The target is a tail assembly chaperone, or possibly one domain of it, and the binder is a nanobody. The site is a helical surface where acidic and basic side chains lie among histidines and small hydrophobic patches.

Target sequence: MTARAHNPRPGVVLEIIRERETQHAVWGEQNHPAGTGPDVMLLGTLSRFSNLRDVAKVHTDIKAHAGKVTFADILVEEVFEALAEEDPAKLRAELIQVAAVAAQWAEAIDRAEAAR

Starting nanobody sequence: EVQLVESGGRLVRTGGSLRLSCAASGYPFSDYTMGWFRQAPGKEREVVAAISKSGSYAWYADSVKGRFTISRDNAKNTVYLQMNSLKPEDTAVYYCARLRSISSSPDEDAARPYWGQGTQVTVSS

Structure prediction before any mutation:
Amino acid sequence: MTARAHNPRPGVVLEIIRERETQHAVWGEQNHPAGTGPDVMLLGTLSRFSNLRDVAKVHTDIKAHAGKVTFADILVEEVFEALAEEDPAKLRAELIQVAAVAAQWAEAIDRAEAAR
Amino acid sequence: EVQLVESGGRLVRTGGSLRLSCAASGYPFSDYTMGWFRQAPGKEREVVAAISKSGSYAWYADSVKGRFTISRDNAKNTVYLQMNSLKPEDTAVYYCARLRSISSSPDEDAARPYWGQGTQVTVSS
């Protein structure tokens, strides 16, 4: 067991909560349009979010089948699934999944550092 | 039970063409990425082509780009591989596959790869 301080860090989820508290303290409640949908163009010109979702999924699935998938692949896929979604309830669910992948990745970094 | 049944493999001459078909059943076919793999004698199984759920995007290995075309018909639960300009190096058993899905909402079945029994393609000089 790799020793850190005697008070192990709180979980990644608790750190996310703290970040949200900080954001709210600085900016207050923010309300912006979603800006999502299958036909919305990345950066106005590059490609539709639905196309990027489909491409990202194929590449992630190929790499997963080969045992070579990375956290970056998974995160990119989840982000474009959210960006291509126009139904608010489905978008909300996709955003929770994006947050979950980011948290999982941060936890993996912590485990790797602890094992050094 | 997921079932994938390939057909269409046979002996063809160099430069010839061949179309493989894969009939899928036992799962919601249109929700999955599908692919074709091949395994030559003494070699590891390799991905040849993959196609998105809707059929809107296809990926190809460099060795077959421009010669092979993957397609799907979601109404018929079928995926195809059109192989043109065949070379002796394309000789292999070709497998239809439902690719494993890595998702943020894990489903044990979706995370499993599934394979057909394979169909032999032999390209002669």

All structures and binding outcomes here are computed by a model, not measured. Residues are numbered sequentially along each chain, without an antibody numbering scheme.

At the start, the binder's CDR2 loop lies along the target from Asp54 to Ile62, while Thr33 in CDR1 hydrogen-bonds to target Asp61. CDR3 reaches target Ala64 and Ile74 and joins the framework in surrounding target His65. Each round makes replacements in the parent sequence, meaning the best binder so far, and is compared with it.

Round 1. If the binder carried T33D and S105Y, would its predicted binding to the target get stronger?

Prediction: No, it would weaken instead. Binder Thr33 gives up its hydrogen bond to target Asp61, and the new aspartate puts a negative charge beside that acid. Repulsion is a plausible cause, although the accompanying CDR3 replacement also removes a faint contact with target Gln97.

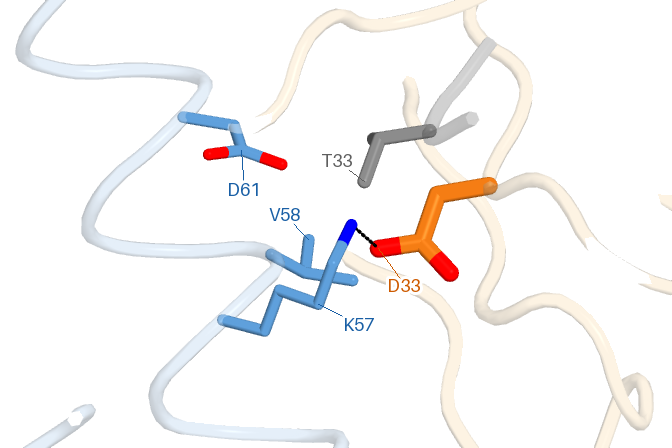
T33D is shown with the old side chain in gray, the new one in orange, and target Lys57, Val58 and Asp61 in blue. Here and below, any dashes link polar atoms that lie close in one sampled model; the text follows the consensus of the predictions, so the two can differ.

Round 2. Is predicted binding enhanced by the variant with K53D, S56N and S103T?

Prediction: Yes, enhanced, and all three replacements enter the parent sequence. In CDR2, Lys53 has no lasting partner, whereas Asp53 forms a salt bridge with target Arg53 and rests against target Lys57, despite the like charge of target Asp54 nearby. In CDR3, Ser103 only grazes target Glu78, but Thr103, with its extra methyl group, fits against target Ile74 and Glu77 and hydrogen-bonds to the latter. Binder Asn56 loses the serine's hydrogen bond to target Asp54. The gains seem to outweigh that loss, though no single replacement can be credited.

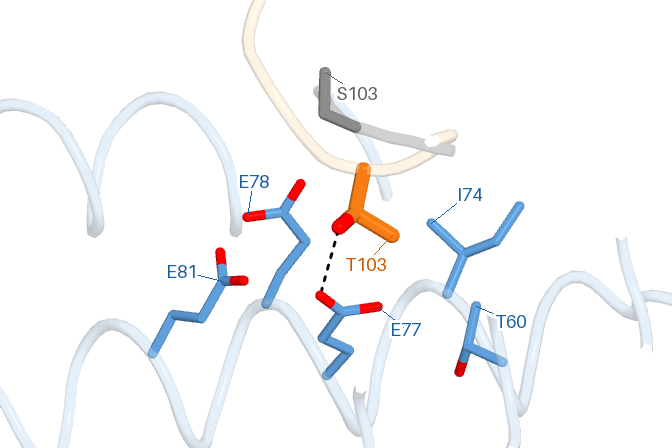
S103T is shown with target Ile74, Glu77 and Glu78.

Round 3. Should I expect D31E and L99R to leave binding intact, or change it?

Prediction: Change it, for the worse. Leu99 in CDR3 sits against target Asp61 and Ile62, while arginine only brushes target Asp61 and His65, so lost hydrophobic packing may be responsible. Binder Asp53 also shifts its salt bridge from target Arg53 to Lys57. Position 31 in CDR1 stays at the fringe of the interface.

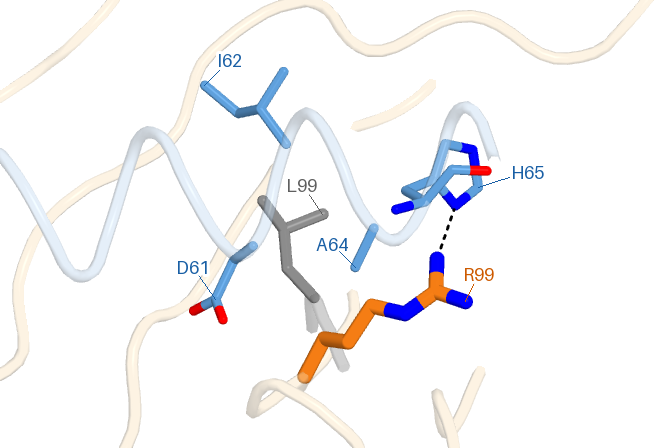
L99R is shown with target Asp61, Ile62 and His65.

Round 4. If the binder carried S54W and T103N, would its modelled binding get stronger?

Prediction: No, it would weaken instead. Ser54 in CDR2 hydrogen-bonds to target Asp54, and the bulky tryptophan finds no stable contact in exchange. Binder Asn103 keeps the hydrogen bond to target Glu77 but loses the packing against target Ile74. Either loss could contribute.

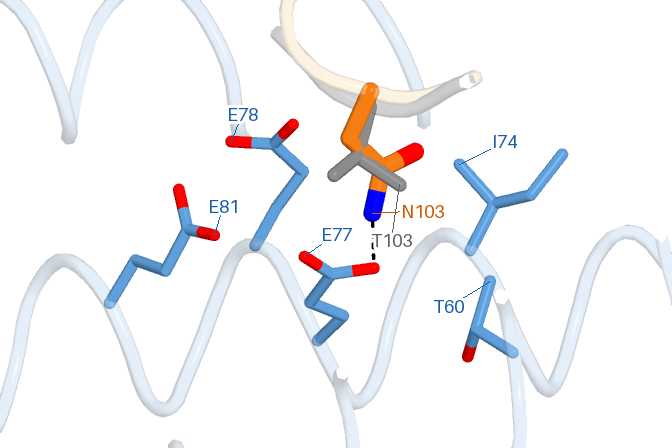
T103N is shown with target Ile74, Glu77 and Glu78.

Round 5. Is predicted binding enhanced by the variant with T103L and E108Y?

Prediction: No, essentially unaltered, and the parent sequence stays. Binder Leu103 still lies against target Ile74 and Glu77, though its side chain cannot hydrogen-bond. This suggests that packing can suffice here without the polar link. Position 108 in CDR3 has no steady target partner as either residue.

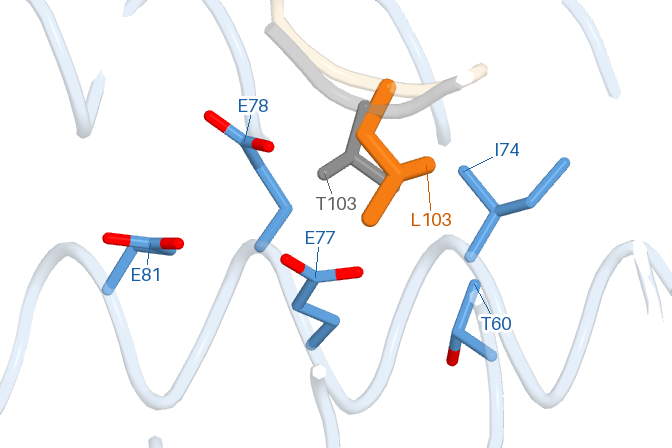
T103L is shown with target Ile74, Glu77 and Glu78.

Round 6. Should I expect Y57W and E108W to leave binding intact, or change it?

Prediction: Change it, much for the worse. Tyr57 in CDR2 lies across target Asp54, Val55, Val58 and His59 and hydrogen-bonds to that histidine. Tryptophan keeps the other contacts but loses His59. Elsewhere, the salt bridge to target Arg53 disappears, as does some CDR3 packing against target Ile62 and His65. Since binder position 108 remains out of contact, Y57W is the likelier cause.

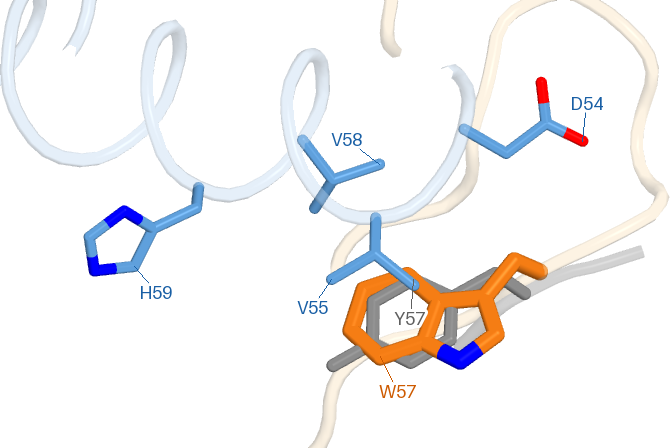
Y57W is shown with target Asp54, Val55, Val58 and His59.

Round 7. If the binder carried Y57L and R100F, would its predicted binding get stronger?

Prediction: No, it would weaken sharply. The model cannot place this variant reliably, so its contacts are unknown. Leucine lacks the ring and hydroxyl of binder Tyr57, while phenylalanine replaces a CDR3 arginine that hydrogen-bonds to the backbone of target Ala64 and leans on target His65. The two effects cannot be separated.

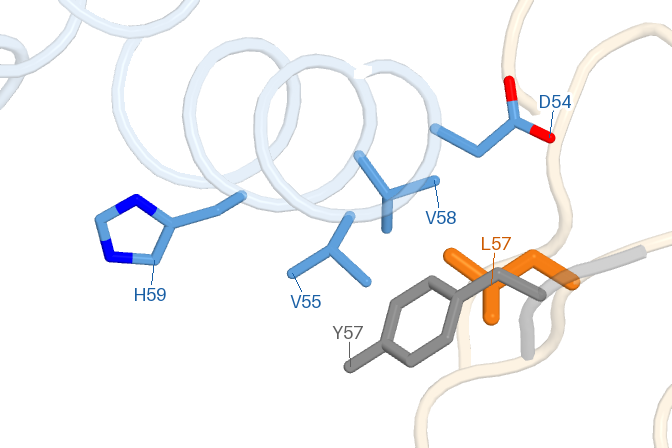
Y57L is shown with target Asp54, Val55, Val58 and His59.

Round 8. Is computed binding enhanced by the variant with T33S, A50G and Y57I?

Prediction: No, greatly diminished. No trustworthy arrangement of the complex emerges. In the parent sequence, binder Thr33 touches target Val58 and Asp61, and Ala50 in CDR2 touches target Ile62. Trimming a methyl group from each while removing the Tyr57 ring plausibly leaves the hydrophobic face of this helix poorly covered.

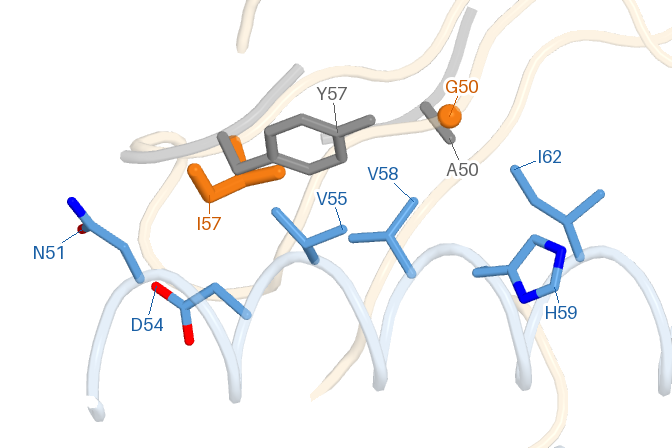
Y57I and A50G are shown with target Val55, Val58, His59 and Ile62.

Round 9. Should I expect Y57N, R100Y and T103H to leave binding intact, or change it?

Prediction: Change it, much for the worse. Binder Asn57 hydrogen-bonds to target Asn51 and Asp54 but no longer reaches Val58 or His59. Binder Tyr100 preserves the arginine's contacts, and His103 adds a hydrogen bond to target Glu78. The new polar links apparently cannot make up for the missing tyrosine at position 57, although that replacement is not tested alone.

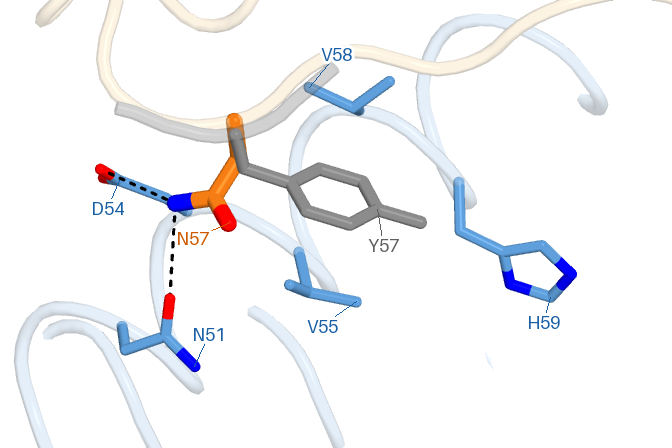
Y57N is shown with target Asn51, Asp54, Val58 and His59.

Round 10. If the binder carried S52N and E108H, would its modelled binding get stronger?

Prediction: No, it would weaken greatly. Ser52 in CDR2 fits against target Asp54, whereas asparagine only skims target Asp54 and Val58. The neighboring binder Asp53 loses its hold on target Arg53 and Lys57, and binder Thr33 parts from target Val58. With binder His108 making no lasting contact, a reasonable inference is that position 52 has little room for a larger side chain.

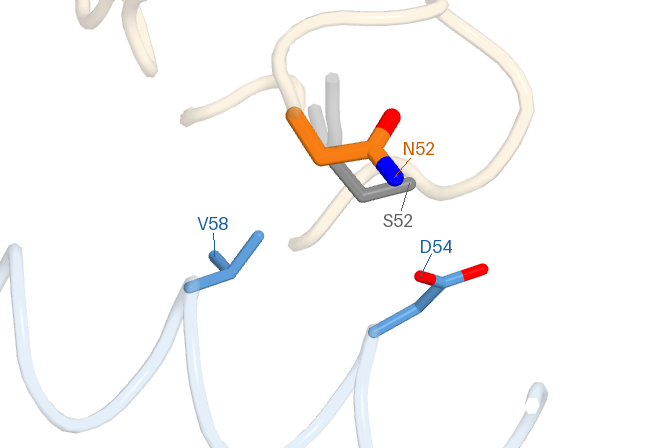
S52N is shown with target Asp54 and Val58.

Round 11. Is predicted binding enhanced by the variant with S52R and R100K?

Prediction: No, greatly diminished. The binder's placement is too uncertain for contacts to explain the result. A long arginine where binder Ser52 meets target Asp54 would fit the idea of crowding, but the lysine replacing binder Arg100 beside target Ala64 and His65 may also contribute.

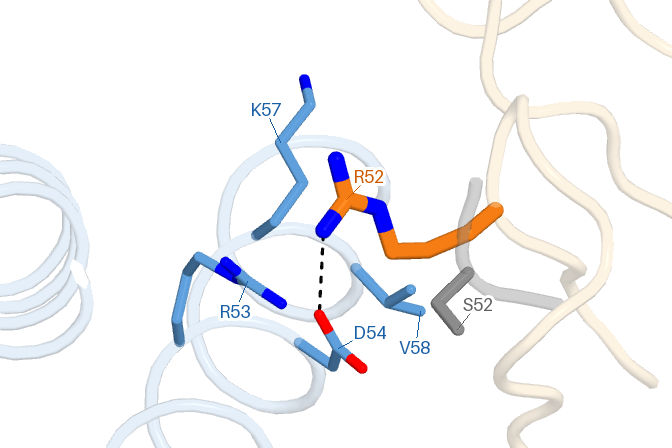
S52R is shown with target Arg53, Asp54, Lys57 and Val58.

Round 12. Should I expect S54T and R100P to leave binding intact, or change it?

Prediction: Change it, for the better, and both replacements join the parent sequence. Binder Thr54 keeps the serine's hydrogen bond to target Asp54 and adds packing against it. Binder Pro100 stays against target His65 while giving up the hydrogen bond to the backbone of target Ala64, and binder Ile102 gains contact with target Ile74. Proline may steady CDR3 by restricting its backbone, but the benefit could come from either replacement.

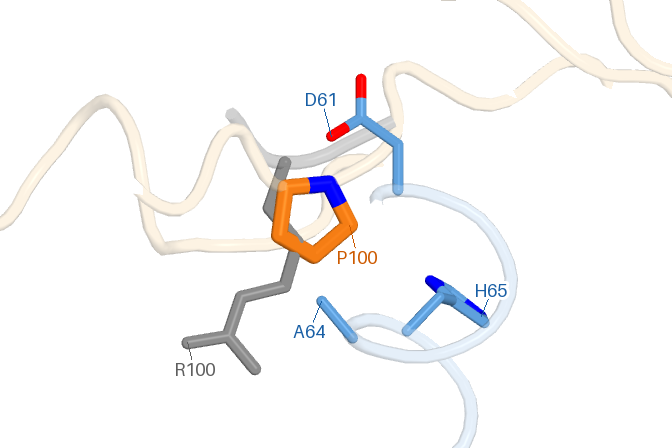
R100P is shown with target Asp61, Ala64 and His65.

Round 13. If the binder carried T54Y and Y57M, would its predicted binding get stronger?

Prediction: No, it would weaken sharply. The model settles on no dependable complex. Tyrosine may be too large to take over the link from binder Thr54 to target Asp54, and flexible methionine offers neither the flat ring of binder Tyr57 nor its hydroxyl for target His59.

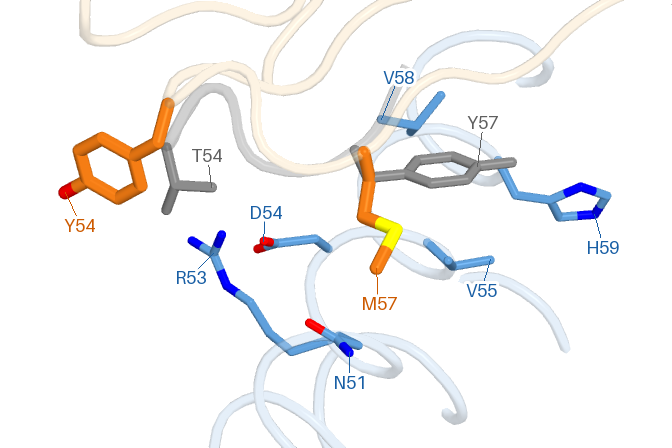
Y57M and T54Y are shown with target Asp54, Val55, Val58 and His59.

Round 14. Is modelled binding enhanced by the variant with D53R and L99D?

Prediction: No, greatly diminished. Without a reliable structure, only the old contacts offer clues. D53R puts a positive charge where the binder faces target Arg53 and Lys57, and L99D puts a negative one where leucine meets target Asp61 and Ile62. Both could turn a favorable contact into repulsion.

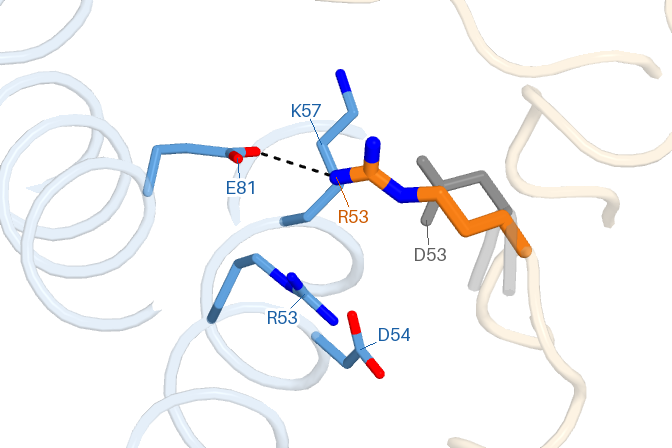
D53R is shown with target Arg53, Asp54, Lys57 and Glu81.

Round 15. Should I expect D31S, I51V and S104T to leave binding intact, or change it?

Prediction: Leave it intact, and the parent sequence is retained. Binder positions 31 in CDR1 and 51 in CDR2 only graze target Lys57 and Val58, respectively, before and after. In CDR3, position 104 trades a backbone hydrogen bond to target Glu78 for light contact with target Glu78 and Gln97. These peripheral positions appear to tolerate modest changes.

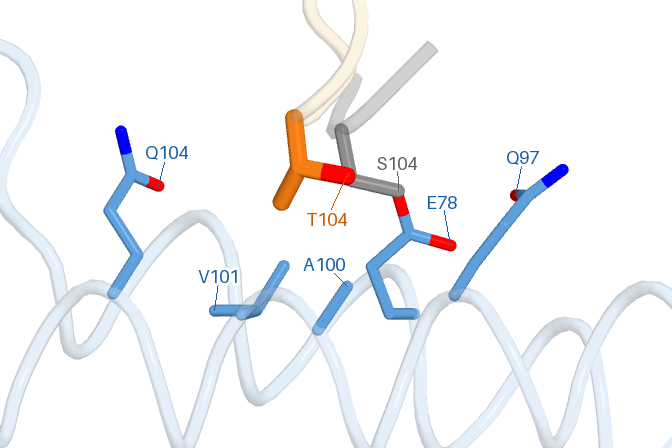
S104T is shown with target Glu78 and Gln97.

Round 16. If the binder carried Y57L and S101I, would its computed binding get stronger?

Prediction: No, it would weaken greatly. The new contacts cannot be read because the complex is too uncertain. Ser101 in CDR3 hydrogen-bonds to target Lys57, which an isoleucine side chain cannot do. Still, Y57L also accompanies a large decline in round 7, which points toward loss of the tyrosine as a shared cause.

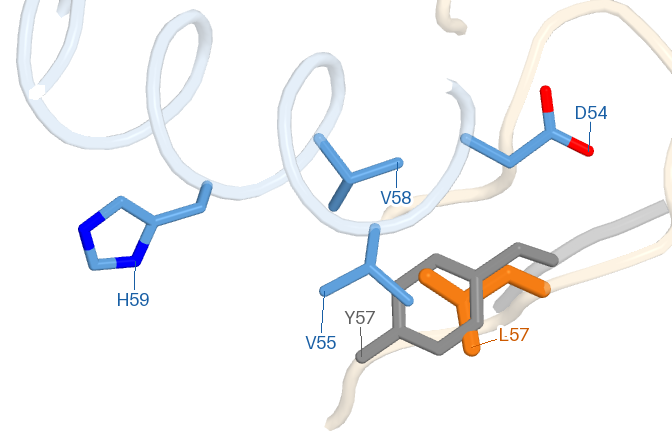
Y57L is shown with target Asp54, Val55, Val58 and His59.

Round 17. Is predicted binding enhanced by the variant with N56G, I102V and A111G?

Prediction: No, essentially unaltered, so these replacements are not kept. In CDR3, the shorter Val102 holds on to target Ala64 but loses target Ile74, a contact that seems dispensable here. Binder position 56 remains at the edge of the site near target Asp54, and position 111 in CDR3 has no lasting contact either way.

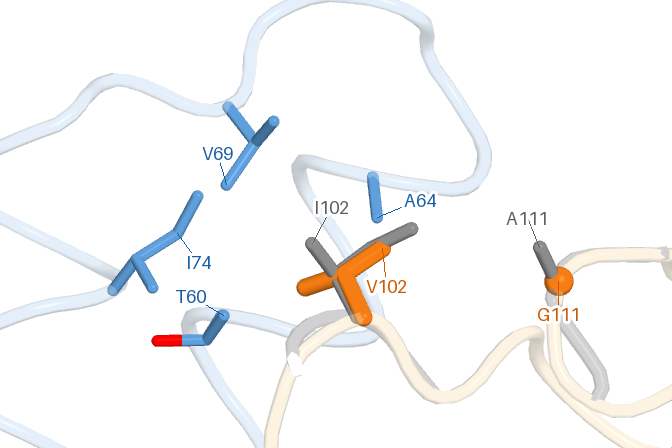
I102V and A111G are shown with target Ala64, Val69 and Ile74.

Round 18. Should I expect S105T and P113T to leave binding intact, or change it?

Prediction: Change it, for the better, and both replacements are carried forward. Pro113 in CDR3 rests against target His65, and threonine keeps that contact while adding a hydrogen bond to the histidine. Binder position 105 has no steady partner before or after, so the new bond is the likelier explanation, though it is not isolated.

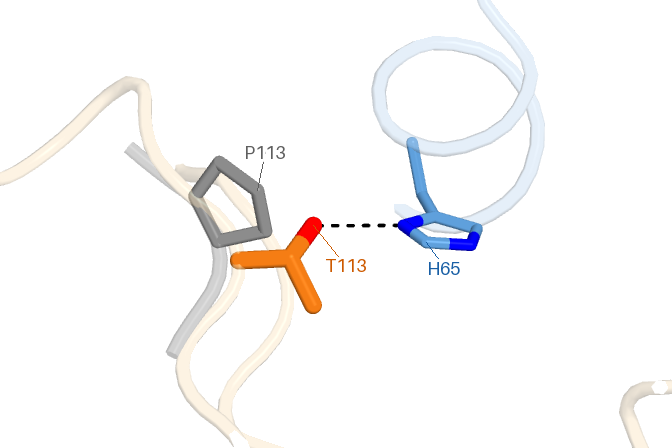
P113T is shown with target His65.

The best design overall comes from round 18 and carries K53D, S54T, S56N, R100P, S103T, S105T and P113T. It is predicted to bind far better than the starting nanobody, and its interface is modelled with confidence.

Final sequence: EVQLVESGGRLVRTGGSLRLSCAASGYPFSDYTMGWFRQAPGKEREVVAAISDTGNYAWYADSVKGRFTISRDNAKNTVYLQMNSLKPEDTAVYYCARLPSITSTPDEDAARTYWGQGTQVTVSS

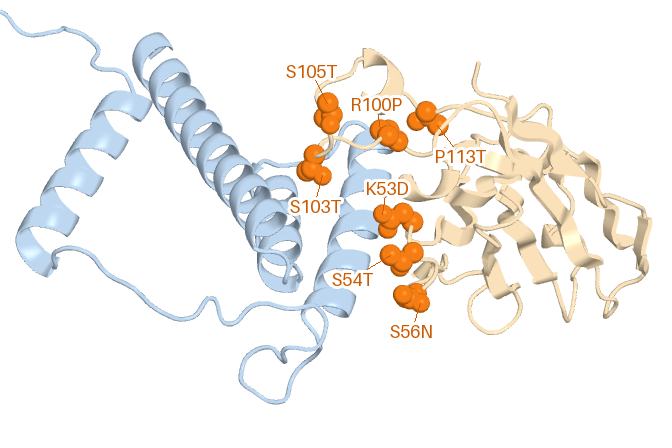
The whole final complex is shown with the target in pale blue, the binder in pale orange, and side chains that differ from the start as orange spheres.

The predictions favor a binder whose CDR2 closely follows the target helix from Arg53 to Ile62. Tyrosine is preferred at binder position 57, where it covers target Val55 and Val58 and hydrogen-bonds to His59. Every variant lacking it fares far worse, though each also carries other replacements. Nearby, the favored binder has a small serine at 52, an acid at 53 facing target Arg53 and Lys57, and a compact hydroxyl-bearing residue at 54 for target Asp54. Binder Ala50, Trp59 and Leu99 give target Ile62 nonpolar cover, and binder Thr33 gives target Asp61 an uncharged hydrogen-bond partner.

Around target His65, the predictions favor enclosure by framework Phe37 and Trp115 and by CDR3 Leu99 and Pro100, with a hydrogen bond from Thr113. Binder position 102 suits an aliphatic side chain against target Ala64, and position 103 accepts threonine or leucine against target Ile74 and Glu77.

The predictions argue against acids at binder position 33, either charge at 99, a positive charge at 53, larger residues at 52, aromatic bulk at 54 and any of the tested substitutes for Tyr57.